# Side-chain swaps in a nanobody against a Dyadobacter carboxypeptidase family protein

Target sequence: MKRRQLLKLLGLASPTLLIAASCKEKLPTSPTIVTGKIIDEKGLPLEGAGLRLSGTNWKGFTPVPTFLSVTAESDKDGNYKLSQLIPKDTEVVSILSMATDKVPTGNQGYVPYVSRNNSFVPETAPVDIARENWGKTTTLNYQFIKQ

Starting nanobody: QVQLVESGGGLVQPGGSLRLSCAASGSDISLYPMGWYRQAPGKQRELVAHITRYGKTNYADSVKGRFTISRDNAKNTVYLQMNSLKPEDTAVYYCNEQKLYWDSDNQLQLKPTDSWGQGTQVTVSS

Folding the sequences together gives this model.
């Protein structure tokens, strides 16, 4: 219990002091939400396409995740939603397609394209969620083209 | 395809300084972490300094406190200020655009891209 940890610290009886200290350090932020539609090469909704949302910081030269990656698969209408509270030590939040059993990617599968400036371009790198959009909803659409 | 041109190397006495430059074209470096690597004769290329997209820097222990990496995204250029140079710093120096990826074991990895410049020779000799 968080209150037991605070009470153990010097035996403080003042709930006002404990509340003030706790609020400064642990104010929640809104989740960062990424939503959108995934379509196939014919422009039809694609079910089962996968996306991964990741947060990164650094320890020396080593990139380290700041949260356990969250994943989503598109539904029968091609819609998906990713949601994550971004820890304060995160430097970069990014989204990248991933293979699923239903929608494999690569040479024999689908090639993902991501929407930029009202057109689809090949996904050659993860898409950065700009820091000003953390705690907000970003719409990001994909087209997976079957080879 | 990114093209990288390193410059600023030369011959310098121990204790001296050099400033290396890396001009990039065909890619916007503001989208990537950037690294300086060096390769001495007969050795593997090694990462000595790295700067993230947002300016966090990291260094190999052998150069920490002597080298400073920086970037000027408006000029699409990365720099390496090298101070208090030692003979063991003698190498060809390369800059590189780095990529983050998830490997087959779902571990986050950093690797250099396959695009390398010619490098710039740094020789530290009395």
């Amino acid at each position: 219990m968080k209150r037991r940890q605070l009470l153990k610290l010097l035996g403080l009886a003042s709930p006002t002091l404990l509340i003030a200290a706790s609020c400064k350090e642990k104010l929640p932020t809104s989740p960062t939400i990424v939503t959108g539609k995934i379509i196939d090469e014919k422009g039809l909704p694609l079910e089962g396409a996968g996306l991964r949302l990741s947060g990164t910081n650094w320890k020396g030269f080593t990139p380290v995740p700041t949260f356990l990656s969250v994943t989503a698969e598109s539904d029968k209408d091609g819609n998906y939603k990713l949601s994550q509270l971004i820890p304060k030590d995160t430097e970069v939040v990014s989204i990248l397609s991933m293979a699923t059993d239903k929608v494999p990617t690569g040479n024999q599968g689908y090639v993902p394209y991501v929407s930029r400036n009202n057109s689809f371009v090949p996904e050659t790198a993860p898409v950065d969620i700009a820091r000003e959009n953390w705690g907000k909803t970003t719409t990001l659409n994909y087209q997976f083209i079957k080879q | 395809q990114v093209q990288l041109v390193e410059s600023g190397g030369g011959l310098v006495q121990p204790g001296g300084s050099l400033r290396l430059s890396c001009a990039a074209s065909g890619s916007d470096i503001s989208l990537y972490p950037m690294g300086w690597y060096r390769q001495a004769p007969g050795k593997q290329r090694e990462l000595v300094a790295h700067i993230t997209r947002y300016g966090k820097t990291n260094y190999a222990d052998s150069v920490k406190g002597r080298f400073t990496i920086s970037r000027d995204n408006a000029k699409n250029t990365v720099y390496l200020q090298m101070n208090s140079l030692k003979p063991e710093d003698t190498a060809v120096y390369y800059c590189n655009e780095q990529k983050l990826y998830w490997d087959s074991d779902n571990q986050l990895q950093l690797k250099p891209t396959d695009s390398w410049g010619q490098g710039t020779q740094v020789t530290v000799s009395s």

The site on the target, a carboxypeptidase family protein from Dyadobacter, consisted mostly of strands and loops. Target Trp58, Phe61 and Pro63 formed a largely nonpolar patch, covered by the nanobody's CDR2, CDR3 and framework. CDR2 also reached the acidic target residues Glu91 and Asp128, while CDR3 extended to target Arg52 and Ser54.

All structures and binding outcomes here were computed predictions, and none was measured. Each mutant was compared with the baseline, the best design up to that point. Numbering is sequential along each chain, and residues belong to the nanobody unless marked as the target's.

## 1. Y54W

Tyr54 in CDR2 lay against target Glu91 and Val92 and hydrogen-bonded to target Asp128. The swap to tryptophan ranked worse. Trp54 kept only the contact with target Val92, and Thr52 lost its hydrogen bond to target Glu91. The larger ring, with no hydroxyl, probably fitted this acidic region less well.

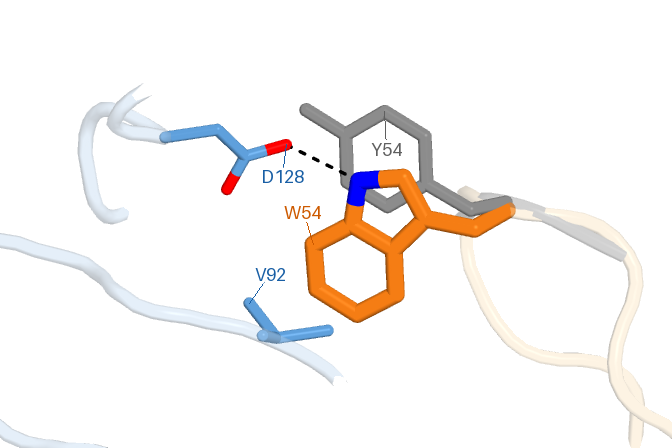
Y54W near target Val92 and Asp128, with the old binder laid onto the new pose (old side chain gray, new one orange, target residues blue). Each close-up shows one of several predicted models, with close polar atoms joined by dashes; the description keeps to bonds found in a majority of the models.

## 2. W102L

Trp102 in CDR3 rested on target Arg52 and Ser54. Leucine here was predicted to impair binding. It only grazed target Leu96, and Tyr54 lost its hydrogen bond to target Asp128. A branched side chain may have covered this strand surface less well than a flat ring.

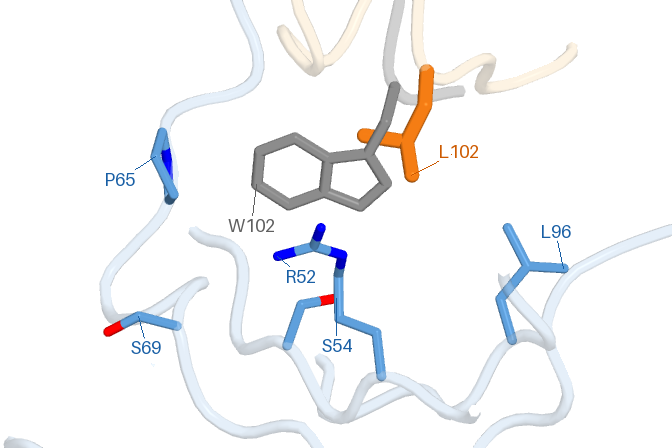
W102L with target Arg52, Ser54 and Leu96.

## 3. N58G

Asn58 in CDR2 contacted target Gly60 and Phe61 and hydrogen-bonded to the backbone of that glycine. The calculation disfavored the swap. Gly58 scarcely reached either residue, and the bond from Tyr54 to target Asp128 disappeared. Holding this target loop seemed to require a side chain.

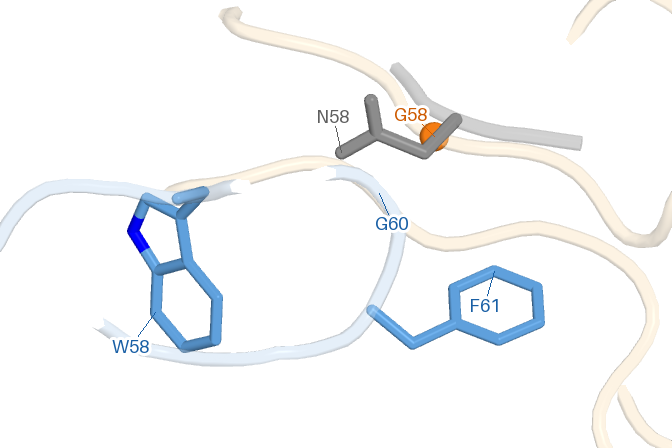
N58G beside target Trp58, Gly60 and Phe61.

## 4. Y59I/N106P/L108E

Tyr59 in CDR2 brushed target Phe61. In CDR3, Asn106 brushed target Arg52, and Leu108 sat on target Thr56 and Pro63. The triple mutant ranked far worse. It could not be placed reliably on the target. A charge beside target Pro63 may have been costly, but the three effects could not be separated.

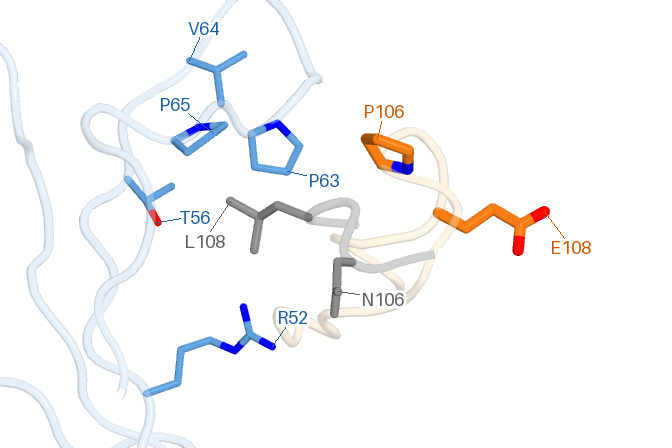
L108E and N106P laid onto the earlier pose, near target Arg52, Thr56 and Pro63.

## 5. P33D/K56I/L110F

Pro33 in CDR1 lightly touched target Trp58. Lys56 in CDR2 lay against the same residue and hydrogen-bonded to its backbone and to target Asn57. Leu110 in CDR3 covered target Trp58 and Pro63. The combination was computed to be highly unfavorable. No dependable pose emerged. All three swaps bordered target Trp58 and may have disrupted packing around it.

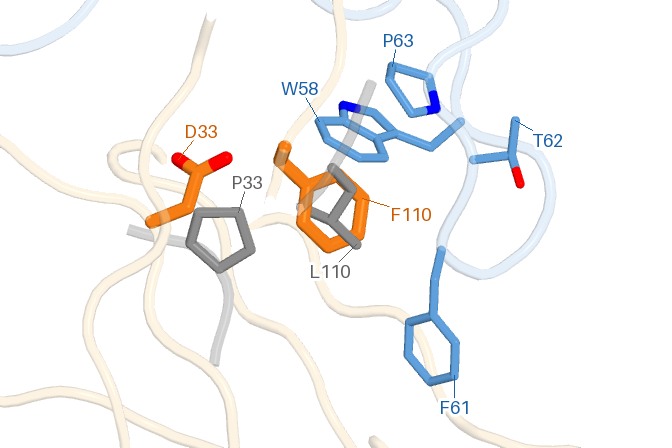
L110F and P33D around target Trp58, Phe61 and Pro63.

## 6. L110I

Leu110, on target Trp58 and Pro63, was swapped alone for its isomer. The mutant ranked about the same and was not kept. Ile110 met the same two residues, suggesting that the position tolerated a change in branching.

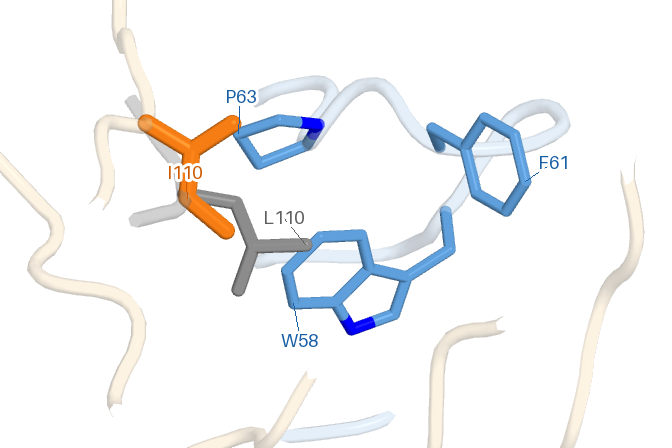
L110I with target Trp58, Phe61 and Pro63.

## 7. N58T/L110I

The same swap beside target Trp58 and Pro63 was paired with threonine in place of Asn58, the partner of target Gly60 and Phe61. This mutant was expected to be a weaker binder. Its pose was uncertain. Because L110I alone had been neutral, Thr58 was the likelier cause, perhaps being too short to bond to the target backbone.

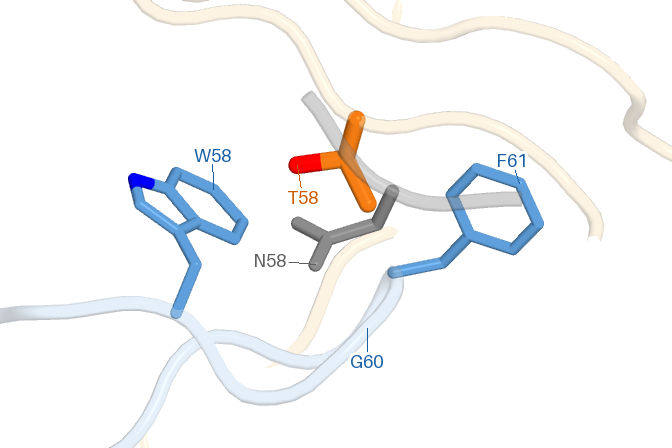
N58T next to target Trp58, Gly60 and Phe61.

## 8. P33H/W102F/L108P

Pro33 skimmed target Trp58, Trp102 covered target Arg52 and Ser54, and Leu108 met target Thr56 and Pro63. The calculation strongly favored this mutant, which replaced the starting design as the baseline.

His33 now pressed against target Trp58, and Phe102 lay on target Ser54 and Pro126. Pro108 kept leucine's partners and added target Val64 and Pro65. Elsewhere, Leu100 reached target Thr56 and Asn106 settled on target Arg52. Proline may have stiffened CDR3 in a closer-fitting shape, although no swap could be credited individually.

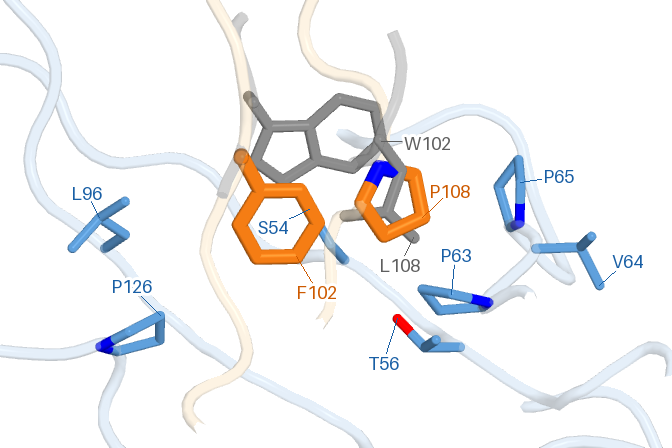
W102F and L108P with target Ser54, Thr56, Pro63, Val64, Pro65 and Pro126.

## 9. Y54S

In the new baseline, Tyr54 leaned on target Val92. Serine was computed to be unfavorable. Ser54 hydrogen-bonded to target Glu91, and Arg53 gained packing against target Asp128, but these gains apparently did not make up for the missing ring.

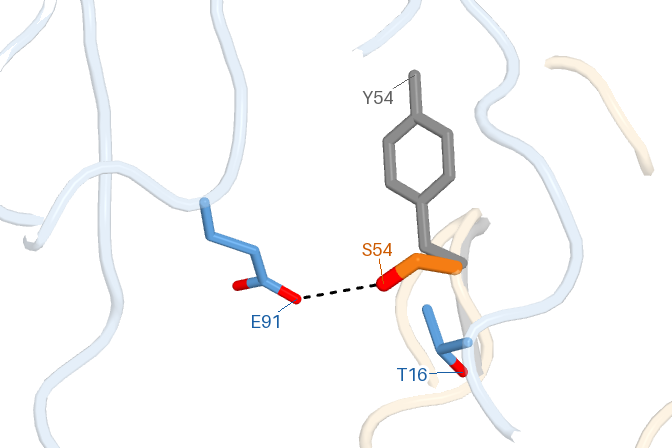
Y54S with target Thr16 and Glu91, the old binder laid onto the new pose.

## 10. L110Y

Tyrosine replaced Leu110 against target Trp58 and Pro63. The swap was predicted to impair binding. Tyr110 kept both partners, but Lys56 lost its bond to target Asn57, Phe102 left target Pro126, and Asn106 left target Arg52. The bulky ring may have shifted the nanobody.

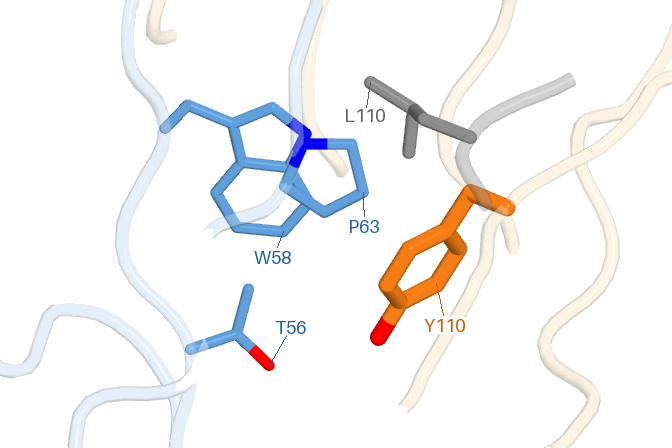
L110Y beside target Thr56, Trp58 and Pro63.

## 11. Y54L

Tyr54, the contact for target Val92, became leucine. This mutant ranked worse. Leu54 made only glancing contact with target Glu91, Val92 and Asp128, and CDR3 lost packing on target Thr56 and Pro126. Hydrophobicity without tyrosine's shape appeared insufficient.

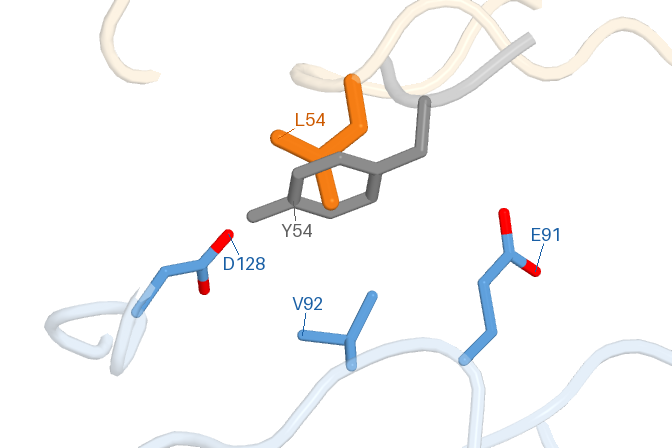
Y54L near target Glu91, Val92 and Asp128.

## 12. Y54K

Lysine replaced Tyr54 on target Val92, bringing a positive charge near the target's acidic residues. The mutant was expected to be a much weaker binder. Lys54 bonded to the backbone of target Glu91 but formed no salt bridge. Phe102 lost target Pro126, and Pro108 lost target Thr56. A flexible chain probably could not replace the ring's packing.

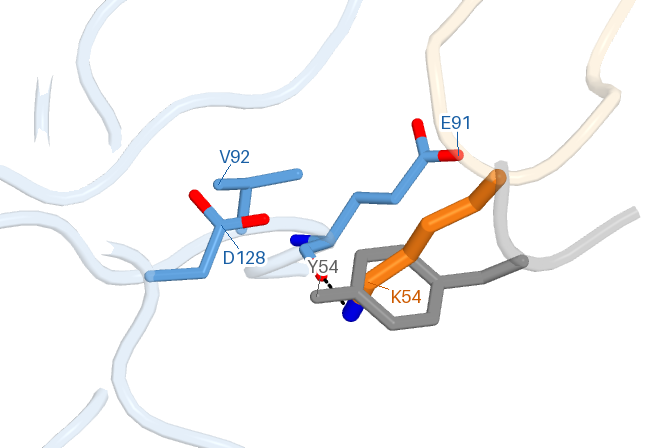
Y54K with target Glu91, Val92 and Asp128.

## 13. R53F

Arg53 in CDR2 formed a salt bridge with target Asp128. Phenylalanine was strongly disfavored by the calculation. The mutant had no trustworthy pose, and loss of the charge pair was the simplest explanation.

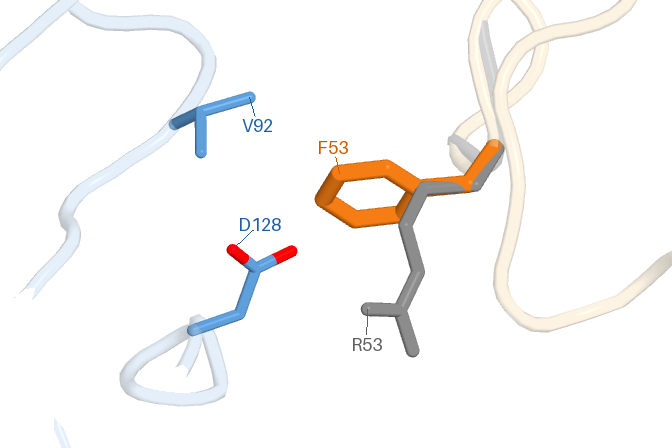
R53F laid onto the earlier pose, near target Val92 and Asp128.

## 14. N58D/Y59F

Asn58 lay against target Gly60 and Phe61 and bonded to the glycine's backbone, while Tyr59 just reached target Phe61. The pair of swaps was predicted to improve binding and joined the baseline.

Asp58 kept the packing, without the hydrogen bond in this model, and Phe59 remained peripheral. Thr52 and Arg53 gained packing on target Glu91 and Asp128, respectively, and Lys56 gained a bond to the backbone of target Trp58. CDR2 may have seated more closely, but the contacts did not show which swap was responsible.

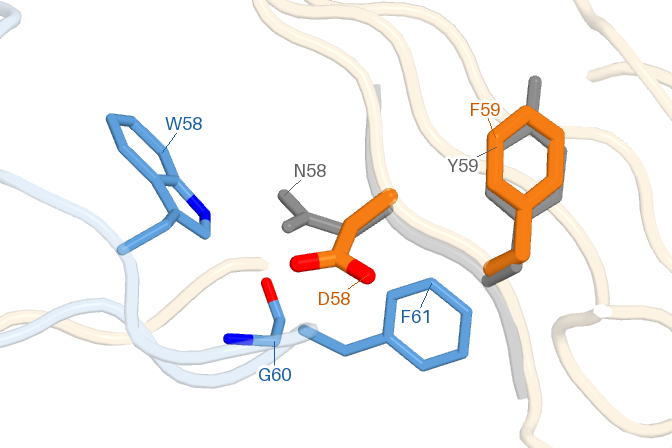
N58D/Y59F beside target Trp58, Gly60 and Phe61.

## 15. L110Q

Leu110, still on target Trp58 and Pro63, became the polar glutamine. The swap was computed to be favorable and was carried forward. Gln110 preserved both contacts and added a hydrogen bond to target Trp58. Its slender chain probably supplied a polar partner without the bulk of a ring.

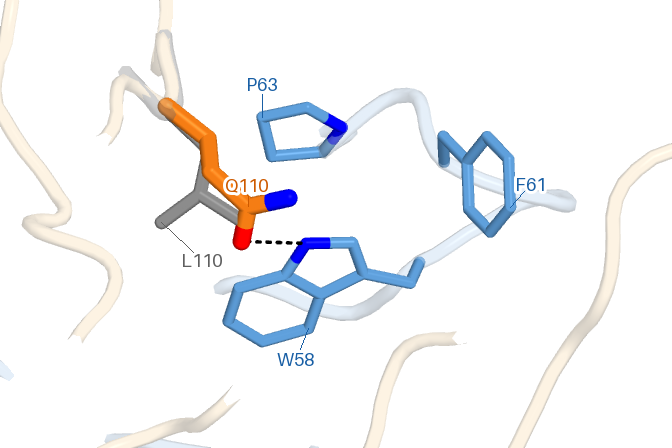
L110Q with target Trp58, Phe61 and Pro63.

## 16. H50W

His50 in CDR2 nestled against target Trp58 and Phe61. Tryptophan ranked worse. It met the same rings, but Thr52 lost packing on target Trp58 and Leu100 on target Pro63, suggesting that the added volume displaced neighboring contacts.

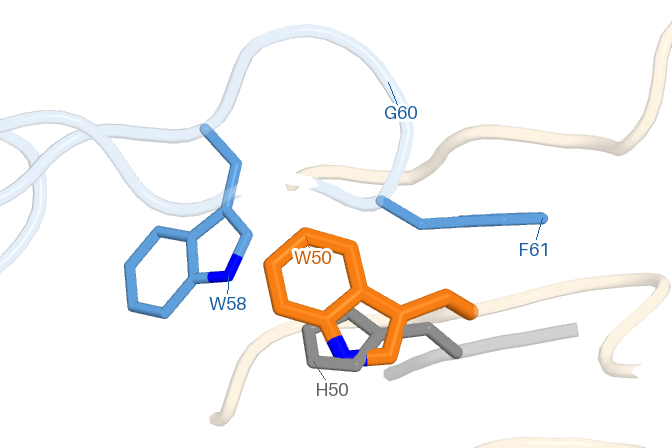
H50W near target Trp58, Gly60 and Phe61.

## 17. F102H

Phe102 lay across target Ser54, Ser94 and Pro126. Histidine was predicted to impair binding severely. His102 retained only a faint contact with target Ser54. Together with the leucine result, this suggested a need for a broad, nonpolar ring.

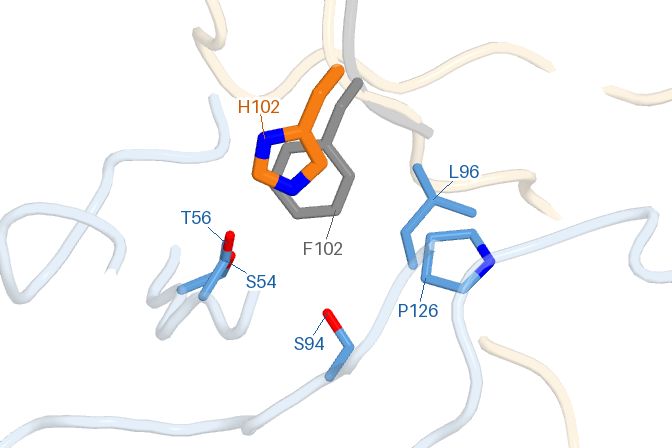
F102H with target Ser54, Ser94 and Pro126.

## The final design and what the target wants

The best design was mutant 15, which carried P33H/N58D/Y59F/W102F/L108P/L110Q. It ranked far better than the start, and its interface was predicted with confidence.

Final sequence: QVQLVESGGGLVQPGGSLRLSCAASGSDISLYHMGWYRQAPGKQRELVAHITRYGKTDFADSVKGRFTISRDNAKNTVYLQMNSLKPEDTAVYYCNEQKLYFDSDNQPQQKPTDSWGQGTQVTVSS

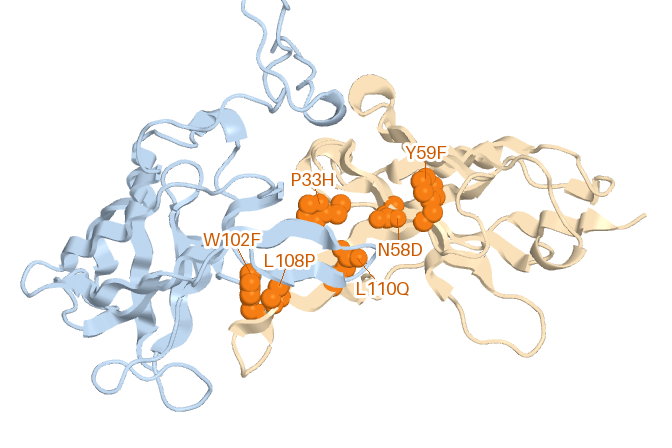
The final complex, with the target pale blue, the nanobody pale orange and the side chains that differ from the start as orange spheres.

The predictions favored a close fit around target Trp58, Phe61 and Pro63, supplied by the nanobody's His33, His50, Thr52, Leu100 and Gln110, with framework Leu47 and Ala60. Position 110 did best with a slim side chain that could both pack and hydrogen-bond. Elsewhere in CDR3, the calculation preferred a nonpolar aromatic at 102 and proline at 108, along target Pro63 to Pro65, although Phe102, Pro108 and His33 were only introduced together.

In CDR2, it favored Arg53 for the salt bridge to target Asp128, and tyrosine over every alternative tried at 54. In the final model, Tyr54 lay on target Val92 and Arg131 and bonded to target Asp128. Lys56 bonded to target Asn57 and the backbone of target Trp58. Asp58, introduced with Phe59, now bonded to the backbone of target Gly60.

The predictions argued against larger rings at 50 and 110, glycine and probably threonine at 58, leucine or histidine at 102, and giving up the charge at 53. They also suggested that a new hydrogen bond was worth having when the existing packing survived.